# Side-chain replacements in a nanobody against a bacterial nucleotidyltransferase domain protein

The starting design was a 115-residue nanobody modelled against a largely helical patch of a bacterial polymerase beta nucleotidyltransferase domain-containing protein. Every structure and binding outcome described here came from computation rather than experiment.

Target sequence: MNTLSASKREKITTILTKVLNSEEGVTFAYLYGSFVTDNFFRDIDIFIYTSEDKDFFVYPVNVKEKLFDAVAKSGIDTFVVDSFDVRIINDDPYDIMIDILREGRLIVDKEPDIRKDYIERISDEYRVNYFILDEAYGEDR

Starting nanobody: EVQLVESGGGLVQAGESLRLSCAASGSLASNAVIGWYRQPPGKQREGVAAISLRSVTDYAESVKGRFAISKANAKNTVYLQMNSLRPEDTAVYYCKVVQNGRTYWGQGTQVTVSS

Predicted complex (target, then binder):
């Protein structure tokens, strides 16, 4: 569990944003999870929509290393490489992504039209399936 | 240019272990990532585990806790330790290197897990 001041978290966020903006393979990116919302956190969760020419399994490893290096070079020593949890979201299902899109912090937005289309797709999938799930669980509507 | 040779595949029973080796010859760039991929019968090739030269790792969810990737720096050799094997782990396992925007594949090694 990590606890860092709001000031230090903003410094880290600025560093992450700078690195991710310089990555040609990053089209847009969100921060999500306890780093963003809570006083205590374990990992920094980064969600990336990547260009089509990137290997979704290998590219996160390269990105983790760059993020770690940049934060360490700034003098912040509280992390290891695995503290940065990088995930490619291009093909992730709506049930994972809806909370990230609603509650996450957008930090990179190089192609706003691509991101808009992504959000619309996820939102449409959620609406179709939310009605079905709500019926199955018998919750108040 | 990089050449990759896999070894260590075979036939085992469910619950047993195997260790695959991937020997890389040639120069590995500082940004190289070495990975294991597998192609189950009748399915597309999928990622299993990856490791950078700095020992940063990643795993497919289906193998976390059962498989471990490691490397021997002196030999440019990457290992995949596969524990608690299941029939669904049956596949041709391929070694892959990605560096400087280029991809190199090995020829593959068969792993068959019988129930």
């Amino acid at each position: 569990m990590n606890t860092l001041s709001a000031s230090k978290r903003e410094k880290i966020t600025t560093i992450l944003t700078k690195v991710l903006n310089s990555e040609e393979g990053v089209t847009f990116a969100y921060l999500y999870g306890s780093f963003v919302t809570d006083n205590f956190f374990r990992d920094i969760d980064i969600f990336i929509y990547t260009s089509e020419d990137k290997d979704f399994f290998v590219y996160p490893v390269n990105v983790k290393e760059k993020l770690f290096d940049a934060v360490a070079k700034s003098g912040i020593d509280t992390f290891v490489v695995d503290s940065f949890d990088v995930r490619i979201i291009n093909d992730d299902p709506y049930d994972i992504m809806i909370d990230i899109l609603r509650e996450g912090r957008l930090i990179v937005d190089k192609e706003p039209d691509i991101r808009k289309d992504y959000i619309e797709r996820i939102s449409d999938e959620y609406r179709v399936n939310y009605f079905i799930l709500d019926e199955a669980y018998g919750e108040d509507r | 240019e990089v050449q990759l040779v896999e070894s260590g595949g075979g036939l085992v029973q469910a619950g047993e272990s195997l260790r695959l080796s991937c020997a890389a010859s040639g120069s590995l760039a500082s940004n190289a990532v070495i990975g294991w991929y597998r192609q189950p019968p009748g399915k597309q090739r999928e990622g299993v585990a990856a490791i950078s030269l700095r020992s940063v790792t990643d795993y497919a969810e289906s193998v976390k806790g059962r498989f471990a990737i490691s490397k021997a720096n002196a030999k440019n050799t990457v290992y995949l330790q596969m524990n608690s094997l299941r029939p669904e782990d049956t596949a041709v396992y391929y070694c892959k290197v990605v560096q400087n925007g280029r991809t190199y594949w090995g020829q593959g090694t068969q792993v068959t897990v019988s129930s």

Residues are numbered sequentially along each chain, not by an antibody scheme. In the binder's CDR2, Val56 lay against target Val61, Glu65 and Val81, Ser52 hydrogen-bonded to target Glu65, and Arg54 formed a salt bridge with target Asp69. Binder Ala50 and framework Tyr37 met target Phe57, while Tyr37 and Lys96 of CDR3 engaged target Asp55 through a hydrogen bond and a salt bridge, respectively. Val33 of CDR1 covered target Val58 and Val61, and Val98 of CDR3 also met Val58. Each variant was compared with the working design, the best so far, which was initially this nanobody.

(1) The affinity of the R54Y and D58G variant was estimated to be lower than that of the working design. Tyrosine could not reproduce the salt bridge from binder Arg54 to target Asp69, and glycine removed a side chain that had grazed target Phe57 and Val61. The variant could not be placed reliably, and the effects of the two CDR2 replacements could not be separated.

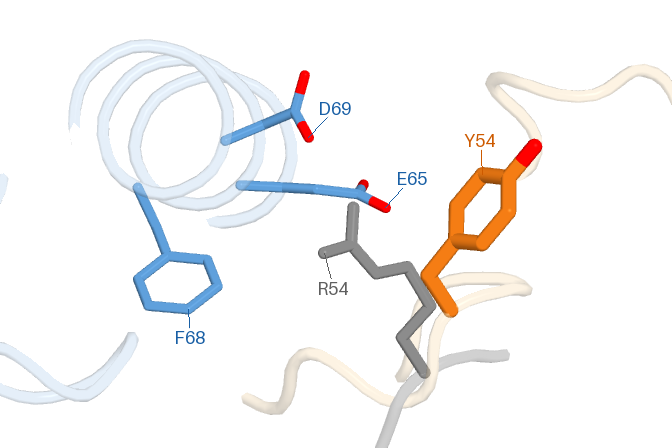
R54Y near target Glu65, Phe68 and Asp69, with the old side chain in gray, the new one in orange and target residues in blue. Throughout, dashed lines are the polar contacts of just the one model drawn; a bond that most other predictions lack is treated as absent in the text.

(2) The model estimated that S55G left binding about the same. Neither serine nor glycine at this CDR2 position kept up a contact with the target, which probably explained the tolerance. The replacement was not retained.

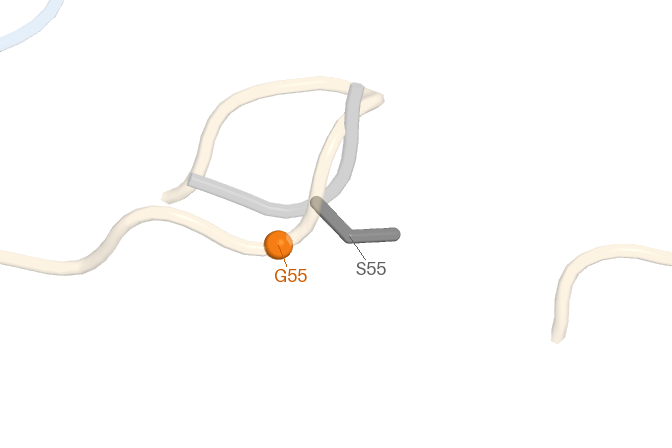
S55G, with no target residue close enough to be drawn.

(3) With V56P, predicted binding suffered greatly. Binder Val56 had rested against target Val61, Glu65 and Val81, whereas the proline variant had no dependable binding geometry. Proline restricts the backbone and lacks an amide hydrogen, so it may have distorted CDR2 as well as altering the packing.

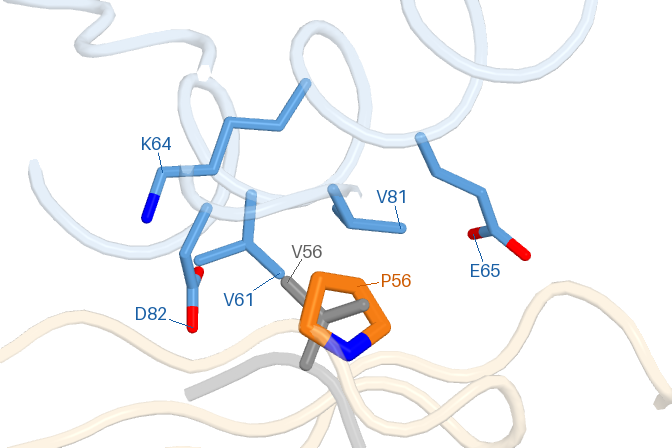
V56P beside target Val61, Lys64, Glu65, Val81 and Asp82.

(4) Relative to the working design, V56R with T57Q greatly weakened the modelled association. A long, charged arginine probably fitted poorly where binder Val56 had met the target valines, and no convincing complex emerged. Binder Thr57 had only brushed target Lys64, but a contribution from its replacement could not be excluded.

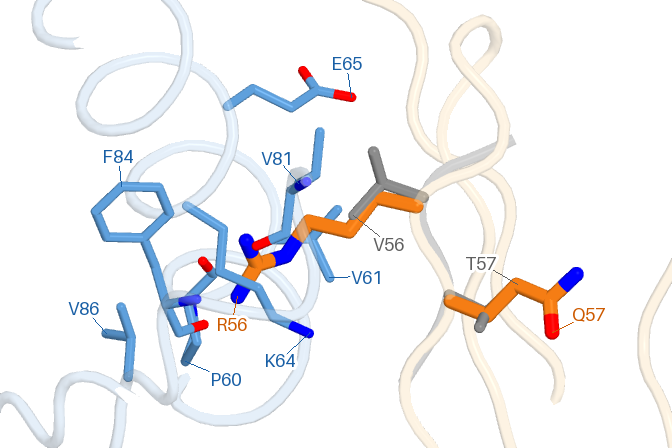
V56R and T57Q laid onto the earlier design's pose, with target Pro60, Val61, Lys64, Glu65, Val81, Phe84 and Val86.

(5) The V33H variant's affinity was estimated to be far below that of the working design. The CDR1 valine had covered target Val58 and Val61, and with histidine the binder's placement became uncertain. A larger, polar ring was presumably a poor partner for these aliphatic side chains.

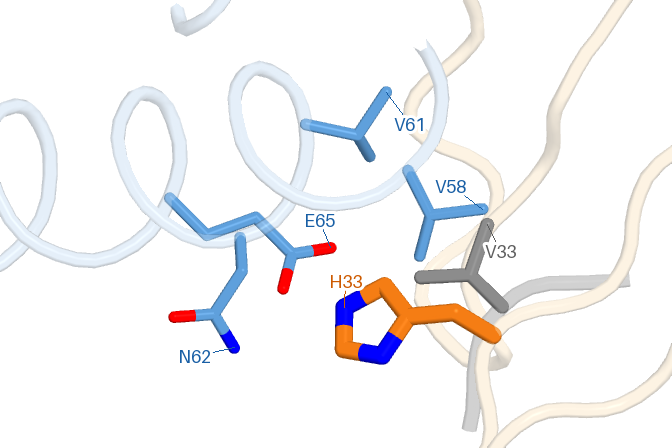
V33H beside target Val58, Val61, Asn62 and Glu65.

(6) The model estimated that V56S with Y59L diminished binding. Serine offered less nonpolar surface than binder Val56 to target Val61 and Val81, while leucine replaced a tyrosine at the edge of target Phe57. Lost packing was a plausible cause, although no reliable complex was obtained and neither replacement was isolated here.

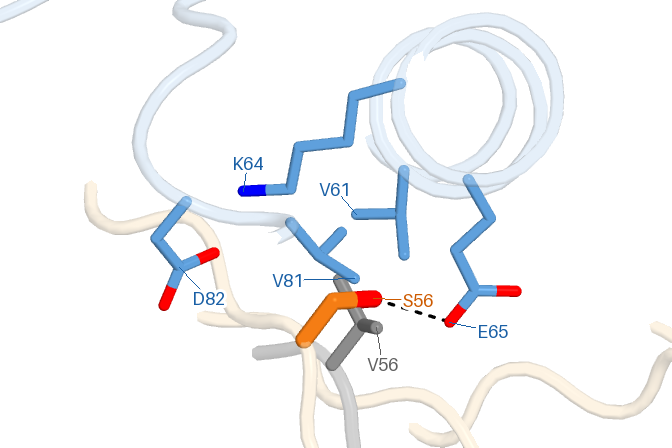
V56S beside target Val61, Lys64, Glu65, Val81 and Asp82.

(7) With R54I, computed binding suffered severely. Isoleucine had neither the charge nor the reach that let binder Arg54 pair with target Asp69, and the variant found no well-defined position. This suggested that the acidic part of the target helix favored a positive partner.

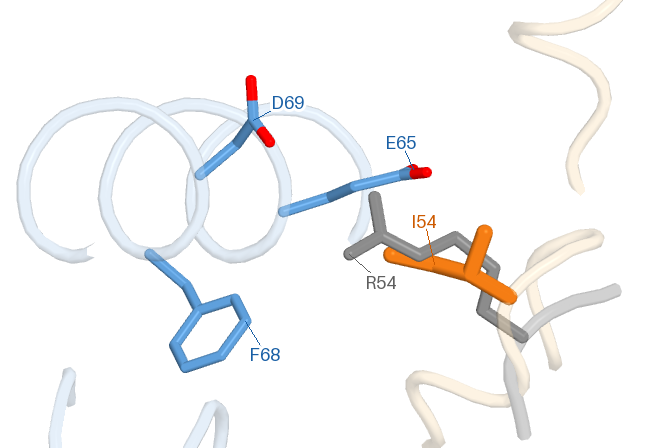
R54I near target Glu65, Phe68 and Asp69.

(8) Relative to the working design, V98G weakened the predicted association. Glycine removed the CDR3 side chain that had leaned on target Val58, and the binding geometry became doubtful. Both lost nonpolar contact and added backbone flexibility may have contributed.

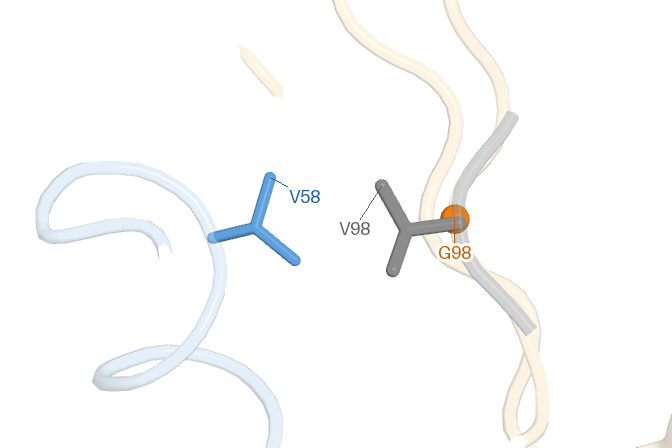
V98G beside target Val58.

(9) The V98W variant's affinity was estimated to be lower than that of the working design. Tryptophan put a bulky ring where binder Val98 had met target Val58, and no trustworthy arrangement resulted. Together with the glycine result, this pointed to a preference for a moderately sized side chain.

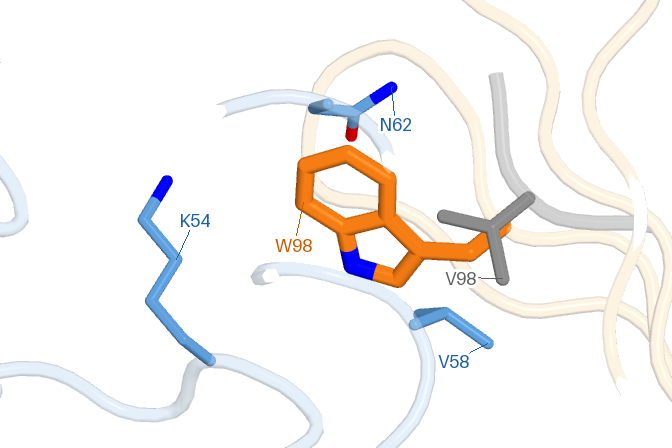
V98W near target Lys54, Val58 and Asn62.

(10) The model estimated that T57I made little difference to binding. Threonine and isoleucine, both beta-branched, made only marginal contact with target Lys64, so side-chain polarity seemed unimportant here. The working design kept Thr57.

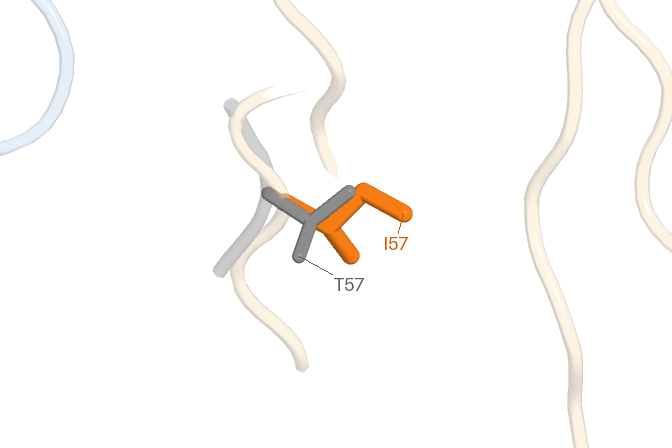
T57I, with no target residue near enough to be shown.

(11) With V56L, predicted binding fell sharply. Leucine preserved the hydrophobic character of binder Val56, yet the fit against target Val61, Glu65 and Val81 gave way to an uncertain placement. Because leucine is longer and branches farther from the backbone, the site appeared to select for shape as well as hydrophobicity.

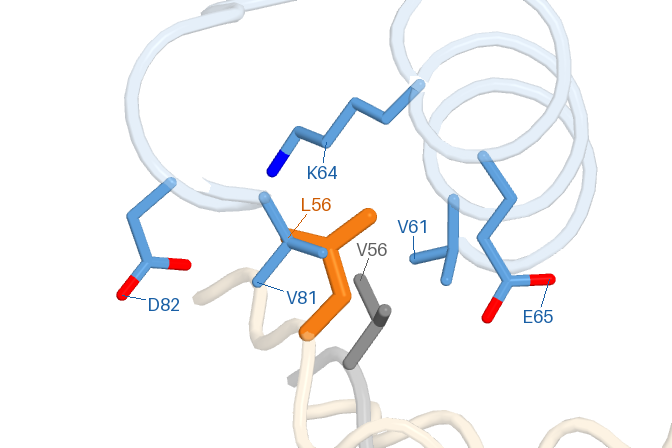
V56L beside target Val61, Lys64, Glu65, Val81 and Asp82.

(12) Relative to the working design, Y59N did not appreciably alter the modelled association. Asparagine skimmed target Phe57 much as binder Tyr59 had, suggesting that the aromatic ring added little. The starting nanobody remained the working design.

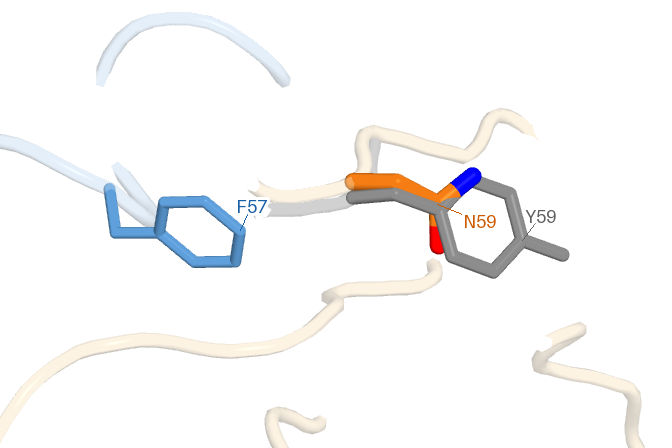
Y59N near target Phe57.

(13) The D58Q variant's affinity was estimated to be far higher than that of the working design. Binder Asp58 had scarcely reached target Phe57 and Val61, whereas glutamine settled against both. Its extra methylene probably supplied the reach, and a neutral amide should cost less than a carboxylate to bury beside nonpolar groups. D58Q was carried forward.

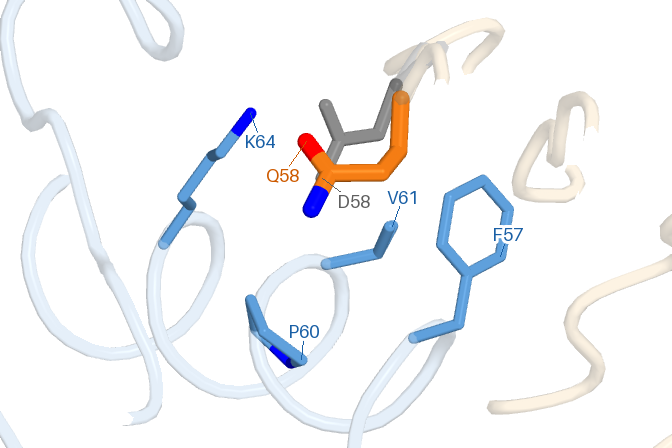
D58Q beside target Phe57, Pro60, Val61 and Lys64.

(14) The model estimated that Y59L diminished binding. Leucine, like binder Tyr59, made only glancing contact with target Phe57, so the contacts did not explain the loss. Asparagine had been tolerated here, though before Gln58 was introduced. Tyr59 was kept.

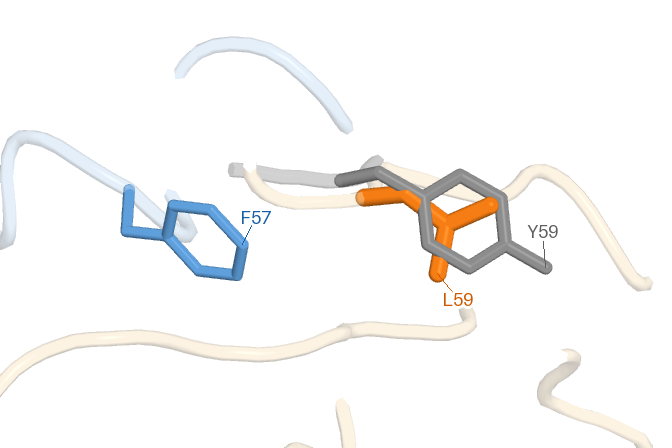
Y59L near target Phe57.

(15) With S52N, predicted binding improved. Asparagine preserved the hydrogen bond that binder Ser52 had made to target Glu65, added one to target Asn62 and rested against target Val61. The longer side chain, whose amide can both donate and accept hydrogen bonds, apparently spanned this helix face better. Nearby, binder Arg54 gained a salt bridge with target Glu65, and binder Val56 gained contact with target Lys64. S52N joined D58Q in the working design.

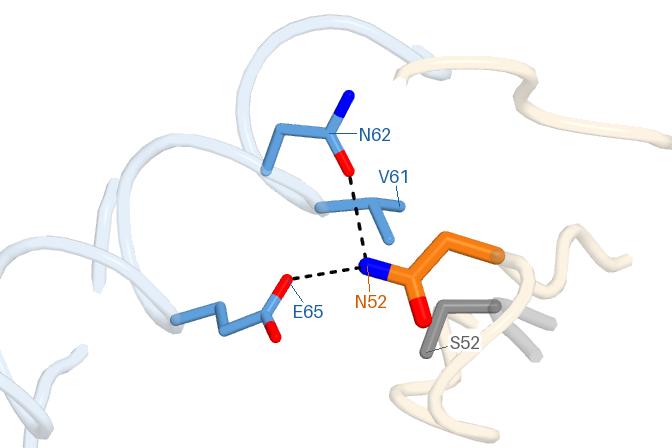
S52N beside target Val61, Asn62 and Glu65.

(16) Relative to the working design, N31D with T103G strengthened the computed association. Binder residue 31 in CDR1 hydrogen-bonded through its backbone to target Asn62 both before and after, and residue 103 in CDR3 had no persistent target contact in either form. The contacts therefore did not account for the gain, and neither replacement could be credited alone. Both were carried forward.

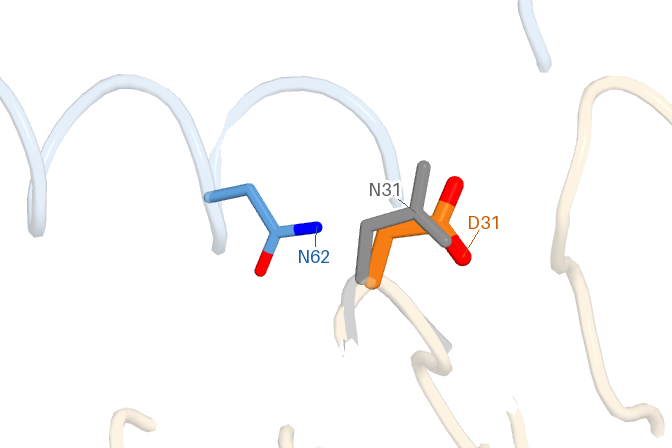
N31D beside target Asn62.

(17) The affinity of the N52Q and V56P variant was estimated to be far lower than that of the working design. Binder Asn52 had engaged target Val61, Asn62 and Glu65, and binder Val56 had met target Val61, Lys64, Glu65 and Val81, but the variant could not be positioned with confidence. Proline alone had been very damaging earlier and may have sufficed here, leaving the effect of glutamine unknown.

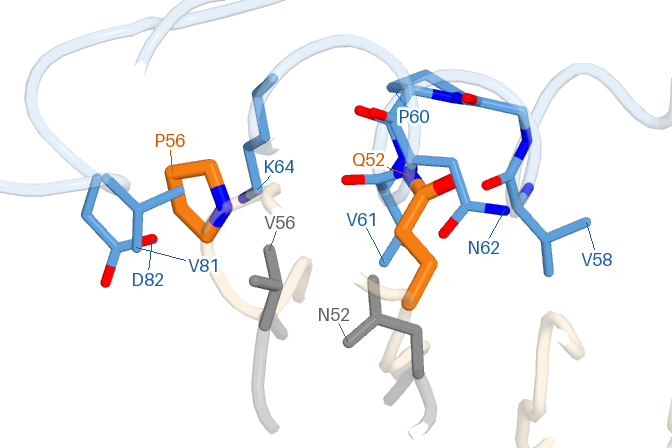
N52Q and V56P laid onto the earlier design's pose, with target Val58, Tyr59, Pro60, Val61, Asn62, Lys64, Val81 and Asp82.

(18) The model estimated that R54N with V56H greatly diminished binding. Both new residues touched and hydrogen-bonded to target Glu65, but the salt bridges from binder Arg54 to target Glu65 and Asp69 were gone. Binder His56 still met target Val81 but not Val61 or Lys64, and binder Val33 also lost contact with Val61. The new hydrogen bonds apparently could not offset the lost charge pairing and packing, and the variant was set aside.

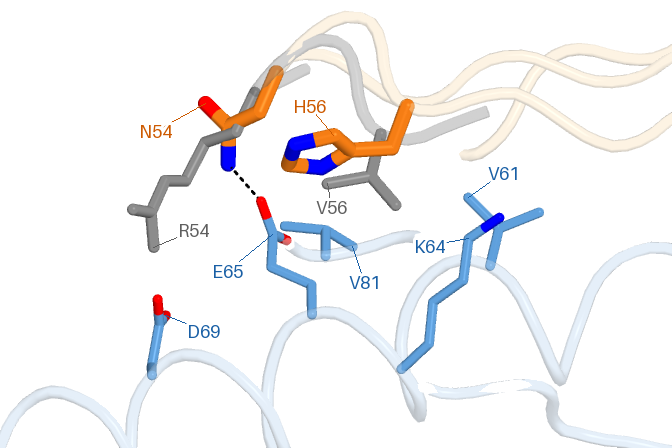
R54N and V56H beside target Val61, Lys64, Glu65, Asp69 and Val81.

The best design overall was variant 16, carrying N31D, S52N, D58Q and T103G. It was predicted to bind far better than the starting nanobody, and its interface was modelled with confidence.

Final nanobody: EVQLVESGGGLVQAGESLRLSCAASGSLASDAVIGWYRQPPGKQREGVAAINLRSVTQYAESVKGRFAISKANAKNTVYLQMNSLRPEDTAVYYCKVVQNGRGYWGQGTQVTVSS

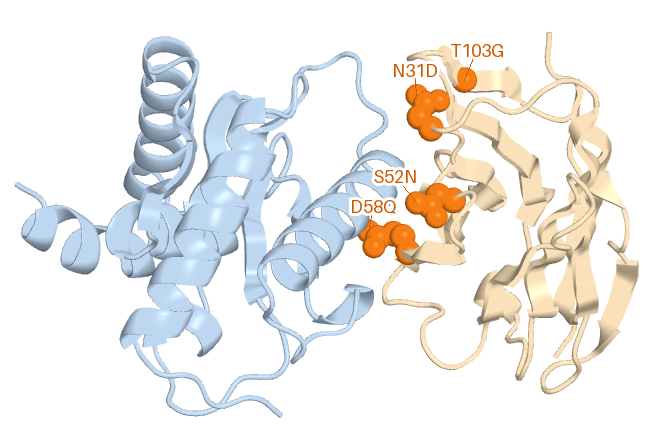
The whole final complex, with the target in pale blue, the binder in pale orange and the side chains that differ from the start as orange spheres.

The predictions favored a binder that covered the target's nonpolar Phe57, Val58, Val61 and Val81 with closely fitting, uncharged side chains. Valine outperformed every alternative tried at binder positions 33, 56 and 98. Glutamine at binder position 58 gave the largest gain and, in the final complex, also hydrogen-bonded to target Lys64. Around this patch, the predictions favored asparagine at binder position 52 for target Asn62 and Glu65, and arginine at position 54 for target Glu65 and Asp69. Binder Tyr37, Ala50 and Lys96 held the target loop bearing Asp55 and Phe57 but were never varied, while Asp31 and Gly103 were supported only as a pair. The predictions argued against removing the positive charge at binder position 54, introducing histidine at 33 or leucine at 59, making residue 98 much smaller or larger, and replacing Val56 even with a residue as similar as leucine.